Substitutions in a minibinder against Hsp104

The target is the Clp R domain of heat shock protein 104 from Schizosaccharomyces pombe.

Target sequence: ADYPFTDKAAKTLSDAYSIAQSYGHSQLTPIHIAAALLSDSDSNGTTLLRTIVDKAGGDGQKFERSVTSRLVRLPAQDPPPEQVTLSPESAKLLRNAHELQKTQKDSYIAQDHFIAVFTKDDTLKSLLAEAGVTPKAFEFAVNNVRGN

Starting binder sequence: GSRVRTIKTKYGTIYQPSARRAKKMAKAFREMGFKVEEPKEGEEEKLGLVFKSGTIKLVPVKAEEVEEAIKEAIKELEEAAKQ

Here is the predicted structure of the unmutated complex.
């Protein structure tokens, strides 16, 4: 494979595809990746992304509502499109996550790499800002959860 | 609604689309960086997609054998991961 995903990171992307498909969206965008991360509350109802937003001093509930609001307002097709394609913004997000994984000398691309590069996506950065999260606070929170 | 069955497992999500839709899905996942394993040969009206980490296996399925084909594909991916 071109990118060495962990099982959980791969599941995130699979879930993002399913979300786009279920909404009739023709593109898998960074909003879909964020939505997948927020819906992956495996044990005891928490997600890594929500935890990081809260630790960054942001309003995690507001962030979650903002992601959902943007998701439902994306252009939807009826009938649903035959193909969901990767948007240029998502391709950039994945490339940035891969570069971060290499810089940190990690063996795999994990969920924290996807989250860490949210601030390099204009849309997700804006939603974080609306939830009270600056890029610096977000970066610090990600590093805190990852290493500490 | 969706005409594609999905089965969520601890190893990933399994899709049961038509062969045409399965190939389009595989193309998107290849662009995301997944390794895509094609079936050896044969033209099947339906292909299942089985996910394991960064690998997707396209599995030819007949309607009456869908559940067994998926179970076997999961076993194969689990065994490959041990090697």
């Amino acid at each position: 494979a071109d990118y060495p995903f962990t099982d959980k990171a791969a599941k995130t992307l699979s879930d993002a595809y399913s979300i786009a498909q279920s909404y009739g969206h023709s593109q898998l965008t960074p909003i879909h990746i964020a939505a997948a991360l927020l819906s992956d509350s495996d044990s005891n109802g928490t997600t890594l992304l929500r935890t990081i937003v809260d630790k960054a001093g942001g309003d995690g509930q507001k962030f979650e509502r903002s992601v959902t609001s943007r998701l439902v307002r994306l252009p939807a097709q009826d009938p649903p499109p035959e193909q969901v394609t990767l948007s240029p913004e998502s391709a950039k997000l994945l490339r940035n996550a891969h570069e971060l994984q290499k810089t940190q000398k990690d063996s795999y691309i994990a969920q924290d790499h996807f989250i860490a590069v949210f601030t390099k996506d204009d849309t997700l950065k804006s939603l974080l800002a609306e939830a009270g999260v600056t890029p610096k606070a977000f970066e610090f929170a990600v590093n805190n959860v990852r290493g500490n | 609604g969706s005409r594609v069955r999905t089965i969520k497992t601890k190893y990933g999500t399994i899709y049961q689309p038509s062969a045409r839709r399965a190939k389009k899905m595989a193309k998107a996942f290849r662009e995301m960086g997944f390794k895509v394993e094609e079936p050896k040969e044969g033209e099947e009206e339906k292909l299942g997609l089985v996910f394991k980490s960064g690998t997707i296996k396209l599995v030819p399925v007949k309607a009456e054998e869908v559940e067994e084909a998926i179970k076997e594909a999961i076993k194969e991916l689990e065994e490959a991961a041990k090697q």

Every structure and outcome here reflects a computer model's view of the interface rather than a laboratory measurement.

1. Q: If we built the binder with R to E at position 20, A to V at position 28 and E to G at position 45, would it outbind the starting design? A: Most likely, by a slight predicted margin. Binder V28 rests against target Y17, as alanine does. Position 20 loses its salt bridge to target E82, whose backbone now hydrogen-bonds to binder R21. No substitution can be credited alone. This becomes the reference, the best design so far, on which we build.

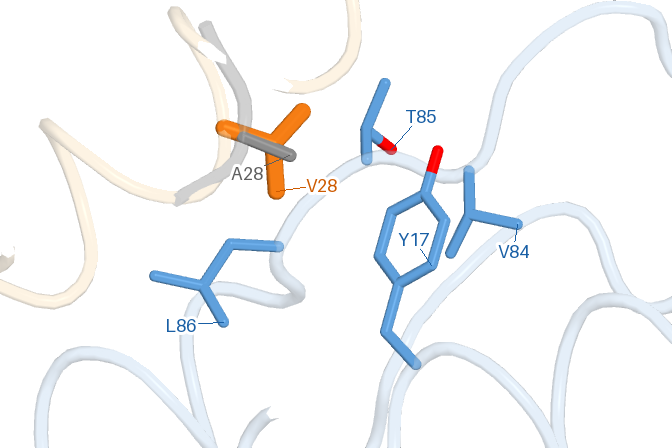
A to V at position 28, with the old side chain gray, the new one orange, and target Y17, V84, T85 and L86 blue. These views use one predicted model apiece and draw its polar contacts as dashes; the text counts only contacts that most of the models share.

2. Q: Should we consider R to K at position 3, R to N at position 21, F to L at position 34 and S to D at position 53 a downgrade? A: Yes, a predicted downgrade. Binder L34 keeps target F5 and A10 but misses L13. Binder D53 puts a negative charge beside target D7, which loses its salt bridge to binder K52. Either change may contribute.

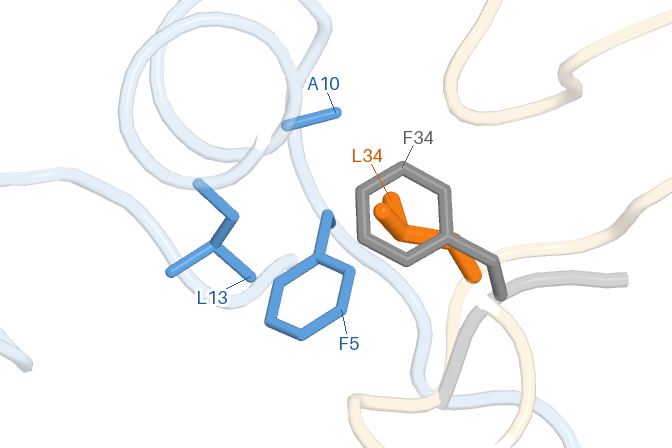
F to L at position 34, with target F5, A10 and L13.

3. Q: After R to K at position 3, K to E at position 10, R to N at position 21 and S to D at position 53, how well does the design bind? A: Less well than the reference, the model predicts. Target D7 again faces a like charge and loses its salt bridge. Binder Y15 also trades hydrogen bonds to the target's S14 backbone and S18 for one to Q21.

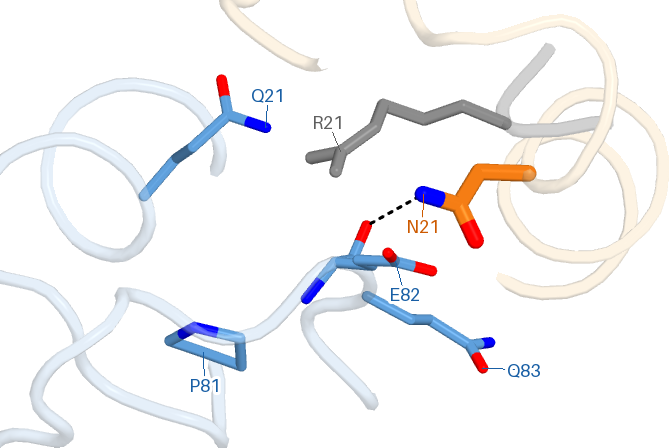
R to N at position 21, with target Q21, P81, E82 and Q83.

4. Q: What's the verdict on V to H at position 4? A: Unfavorable: weaker predicted binding. Histidine keeps valine's contact with target Q21 and adds a hydrogen bond, but the salt bridge from binder K52 to target D7 disappears. A local gain may come at a cost elsewhere.

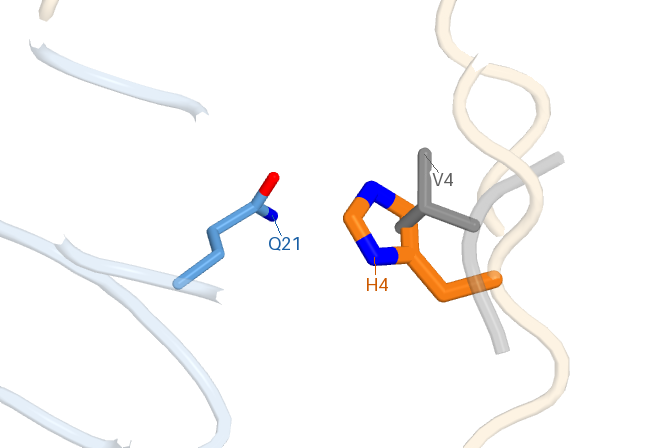
V to H at position 4, with target Q21.

5. Q: Would a variant with R to N at position 21, F to L at position 34, S to D at position 53 and L to F at position 58 beat the reference? A: Slightly, by prediction, and it becomes the reference. The binder shifts, and its L34 reaches target F5, A10 and L13. Binder F51 meets target K11, and the binder's G54 backbone hydrogen-bonds to target D7, although that residue's salt bridge is lost. Unlike step 2, this variant keeps binder R3 and adds F58. The latter has no steady target contact, so any help from it is presumably indirect.

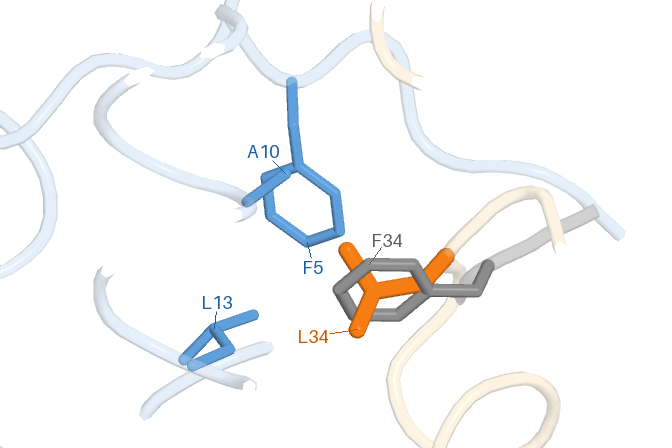
F to L at position 34, with target F5, A10 and L13.

6. Q: Is M to L at position 25 a downgrade? A: Yes, as modelled. Both side chains lie against target Y17, but the pose moves, parting binder F29 from target S14 and binder F51 from target K11. Flexible methionine may fit here more easily than branched leucine.

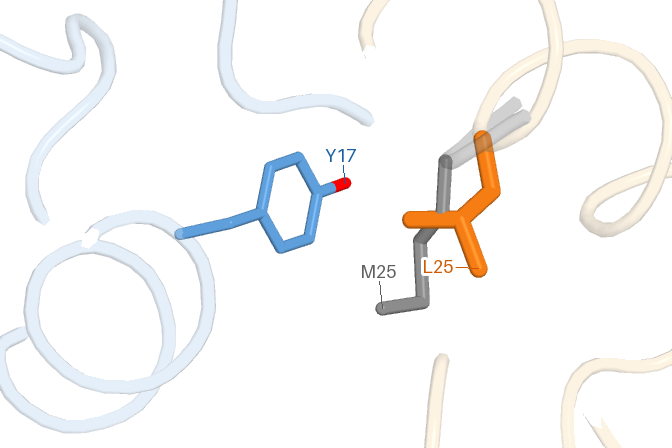
M to L at position 25, with target Y17.

7. Q: How does binding fare after V to A at position 4, K to N at position 24, M to V at position 25 and L to S at position 34? A: It is predicted to be far worse, and the model cannot place the binder reliably. In the reference, binder K24 forms a salt bridge with target E82, while binder M25 and L34 cover hydrophobic surface. Shortening them together plausibly removes too much support.

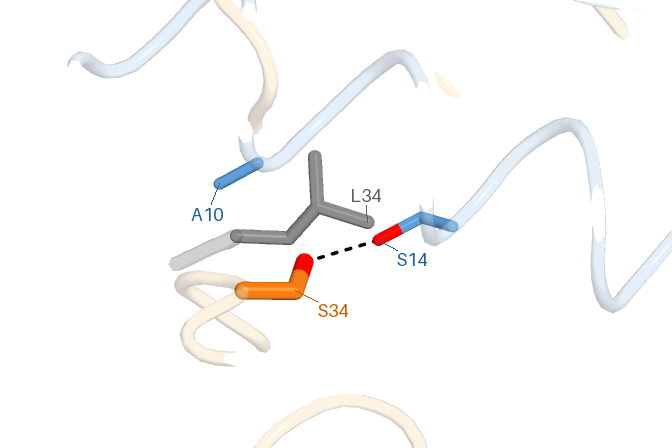
L to S at position 34, with target A10 and S14 and the old binder laid onto the new pose.

8. Q: Would V to L at position 28, once built, outbind the reference? A: Probably not; it is predicted to fall short. Leucine keeps target Y17 and also reaches V84, T85 and L86, but the binder shifts. Its extra bulk may disturb the overall fit despite the added contacts.

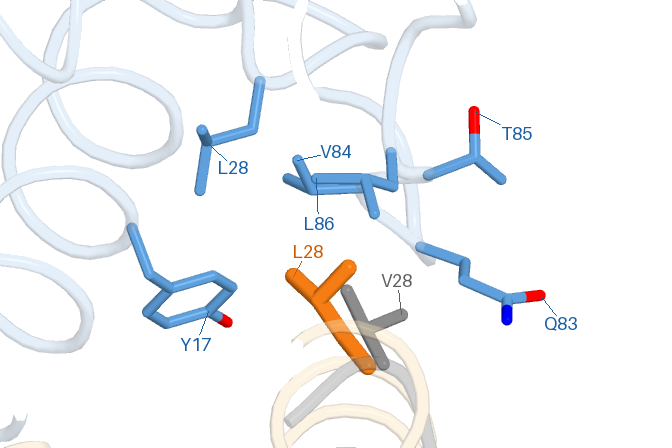
V to L at binder position 28, with target Y17, L28 and Q83 through L86.

9. Q: Should R to Y at position 3, V to Y at position 4 and M to N at position 32 count as a downgrade? A: Yes, a large predicted one, leaving no trustworthy pose. In the reference, binder M32 nestles among target L13, L28, L86 and L94. Short, polar asparagine suits those leucines poorly, making it the likeliest cause, though the tyrosines cannot be excluded.

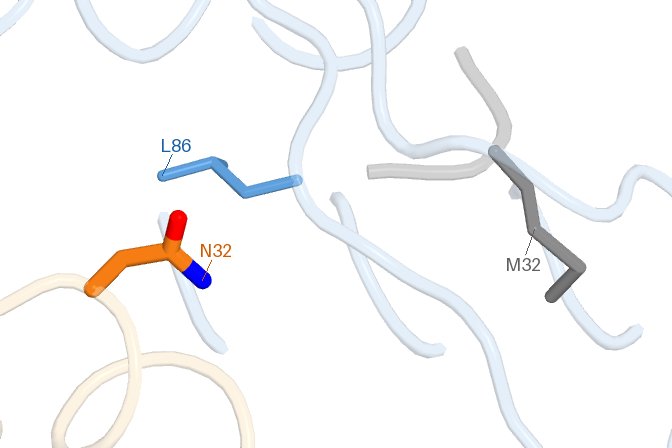
M to N at position 32, with target L86 and the old binder laid onto the new pose.

10. Q: After T to R at position 13, how well does the design bind? A: Less well, the prediction says. Threonine only grazes target D15 and S18. With arginine, a backbone hydrogen bond forms to target S22, but the binder moves and its G54 lets go of target D7. The longer side chain may be hard to accommodate.

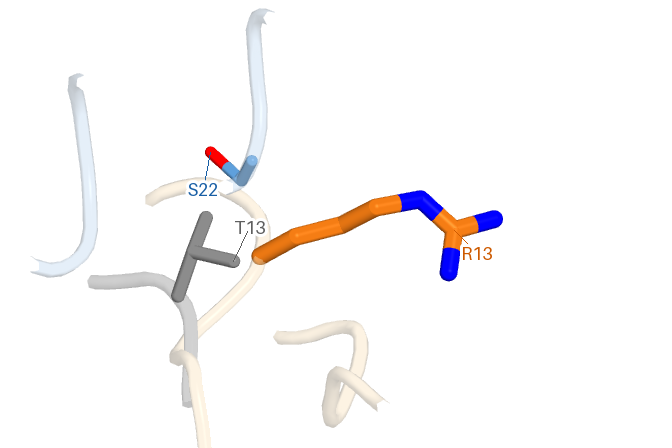
T to R at position 13, with target S22 and the old binder laid onto the new pose.

11. Q: What's the verdict on K to E at position 10, L to V at position 34 and D to S at position 53? A: Unfavorable: weaker computed binding. Binder S53 makes a backbone hydrogen bond to target D7, but binder V34 retains only target F5, losing A10 and L13. Valine may be too short to span this patch.

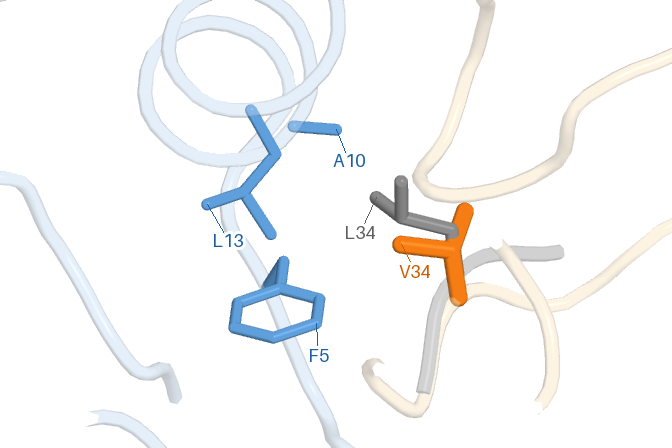
L to V at position 34, with target F5, A10 and L13.

12. Q: Would M to F at position 32, G to N at position 33, L to S at position 34 and F to H at position 51 beat the reference? A: No, the prediction falls far short, with no dependable placement. These substitutions alter the binder's contacts with the leucine cluster, the F5 patch and the helix carrying K11, all on the target. They also replace the glycine that pairs backbones with target Y3. We cannot separate their effects.

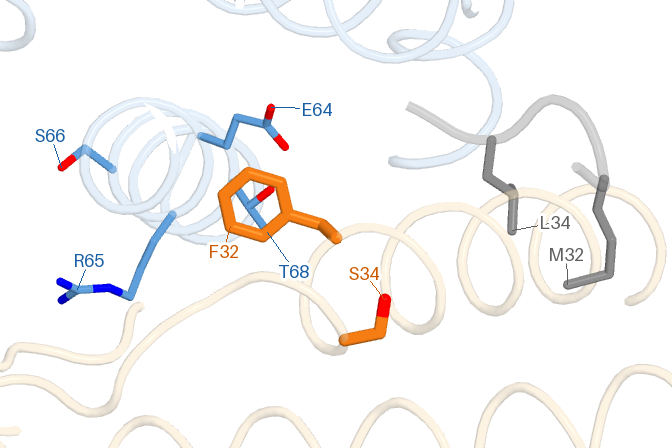
M to F at position 32 and L to S at position 34, with target E64, R65, S66 and T68 and the old binder laid onto the new pose.

13. Q: Is E to L at position 44 a downgrade? A: No, essentially a lateral move in the model, so the reference stays. Neither residue in this binder loop engages the target steadily. As the pose shifts, new hydrogen bonds to target Q21 and E82 may offset packing lost by binder F51 and K35.

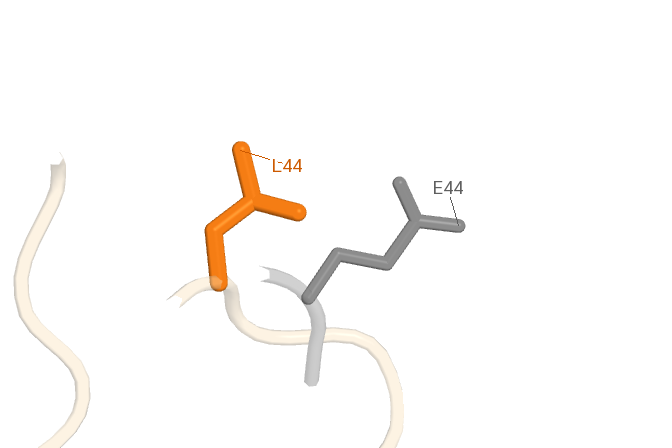
E to L at position 44, with the old binder laid onto the new pose and no target residue near enough to draw.

14. Q: How well does the design bind after R to M at position 3, L to I at position 34 and F to R at position 51? A: About as well as before, by prediction, and the reference stands. Binder I34 holds target F5 and L13 but not A10. Position 51 gives up target A10, K11 and S14, suggesting that its packing is dispensable or offset by new hydrogen bonds to target E82 and Q83.

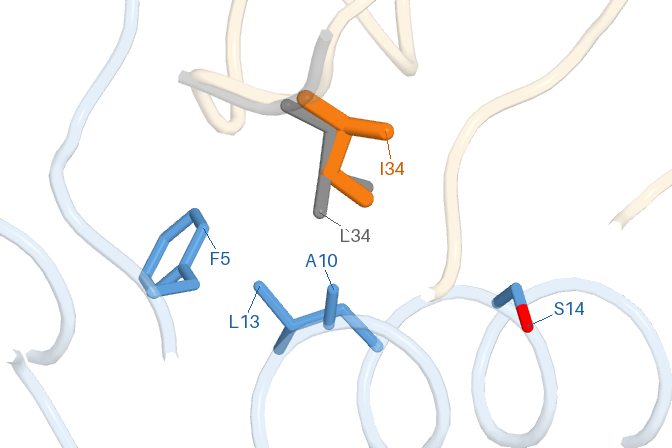
L to I at position 34, with target F5, A10, L13 and S14.

15. Q: What's the verdict on E to D at position 65? A: Favorable: stronger predicted binding, and a new reference. This position in the binder's second helix has no stable target contact before or after. The pose shifts, bringing binder Y15 onto target Y17 while binder F51 leaves target K11 and S14. The contacts offer no clear explanation.

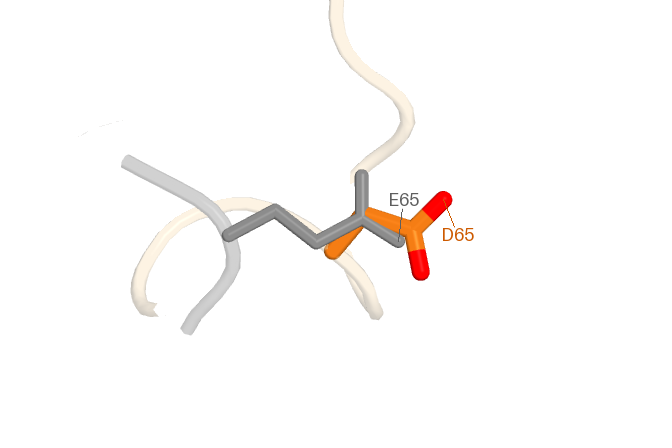
E to D at position 65, with the old binder laid onto the new pose and no target residue near enough to draw.

16. Q: Would K to E at position 10, made alone, beat the reference? A: Most likely yes, the model says, and we carry it forward. Neither side chain holds the target. Binder D53 no longer sits against the like-charged target D7, perhaps an indirect benefit. The same substitution appears in the losing steps 3 and 11, so a group's outcome need not apply to each member.

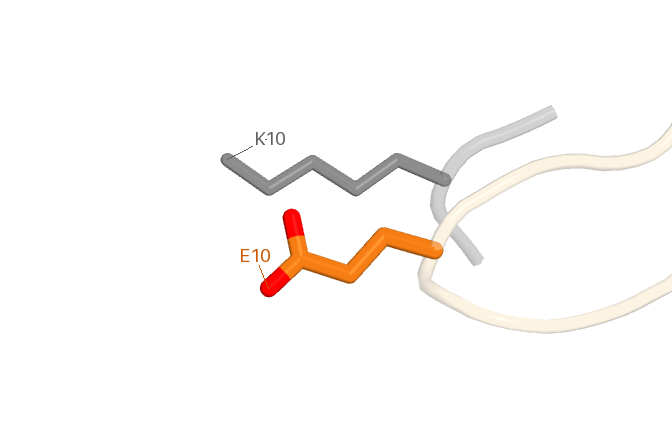
K to E at position 10, with no target residue near enough to draw.

17. Q: Should V to Q at position 50 be considered a downgrade? A: No, the two are predicted to be about even, and we keep the reference. Glutamine hydrogen-bonds to target S14, which valine only brushes. However, binder Y15 loses its packing against target Y17 and Q21, and binder M32 loses target L28, possibly cancelling the gain.

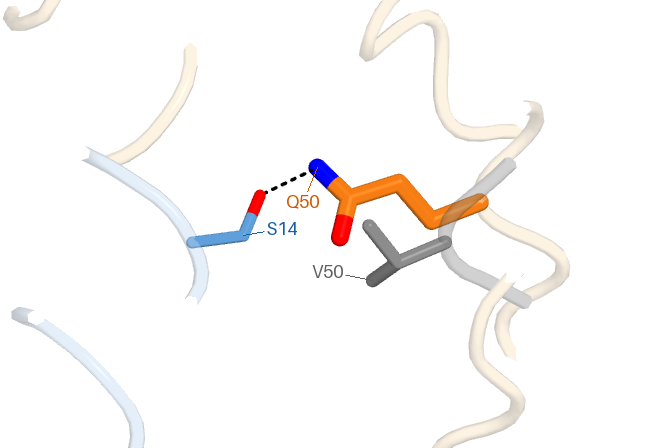
V to Q at position 50, with target S14.

18. Q: After E to Q at position 31, how well does the design bind? A: Far less well, according to the prediction. Glutamate skims target L86 and L94, and glutamine only L86. Removing a charge next to binder M32 may matter, but these contacts do not explain so large a drop.

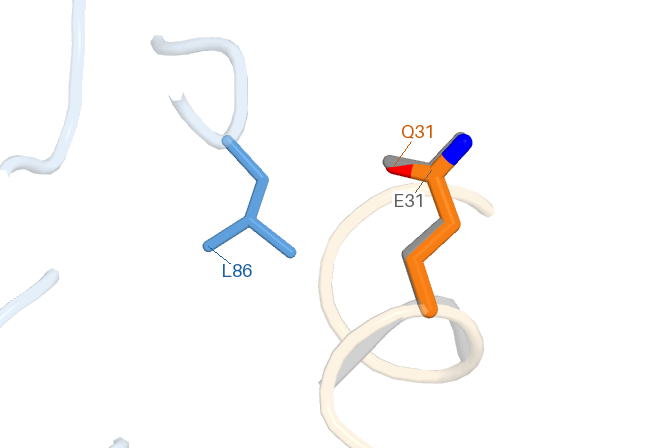
E to Q at position 31, with target L86.

The best design is the one from step 16, which carries the substitutions of steps 1, 5, 15 and 16 and is predicted to bind far better than the start.

Final binder sequence: GSRVRTIKTEYGTIYQPSAENAKKMAKVFREMGLKVEEPKEGEEGKLGLVFKDGTIKFVPVKAEDVEEAIKEAIKELEEAAKQ

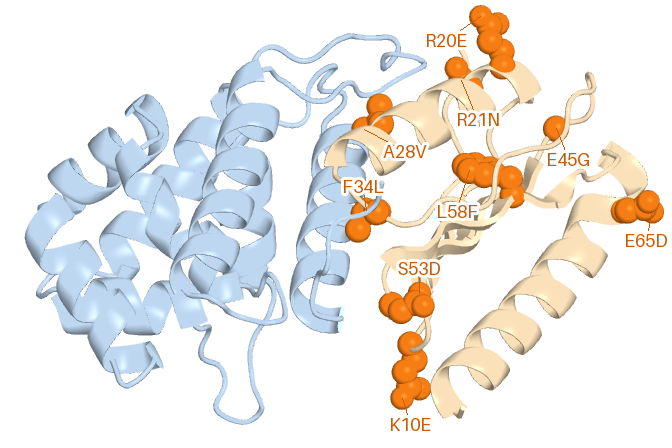
The final complex, with the target pale blue, the binder pale orange, and side chains that differ from the start as orange spheres.

What does this target want from a binder? The predictions favor a hydrophobic center with closely fitted side chains. Binder M32 sits among target L13, L28, L86 and L94, and binder G33 pairs backbones with target Y3. Position 34 appears to need a hydrophobic residue long enough to reach both target F5 and L13, as leucine, isoleucine and phenylalanine can. Binder Y15, M25, V28 and F29 gather around target Y17, with methionine at 25 and valine at 28 each preferred to leucine.

At the edge, the favored design is polar: binder T6 and K8 hydrogen-bond to target Q21 and S18, while binder N21 and K24 meet target E82 and Q83. The predictions also favor binder E10 and D65, though neither contacts the target steadily.

They disfavor glutamine in place of binder E31, histidine at 4 and arginine at 13. Small polar residues at 32 or 34 also look best avoided, although that evidence comes only from combined substitutions. An added contact or hydrogen bond does not by itself ensure better predicted binding, so each substitution is best judged by what happens across the whole interface.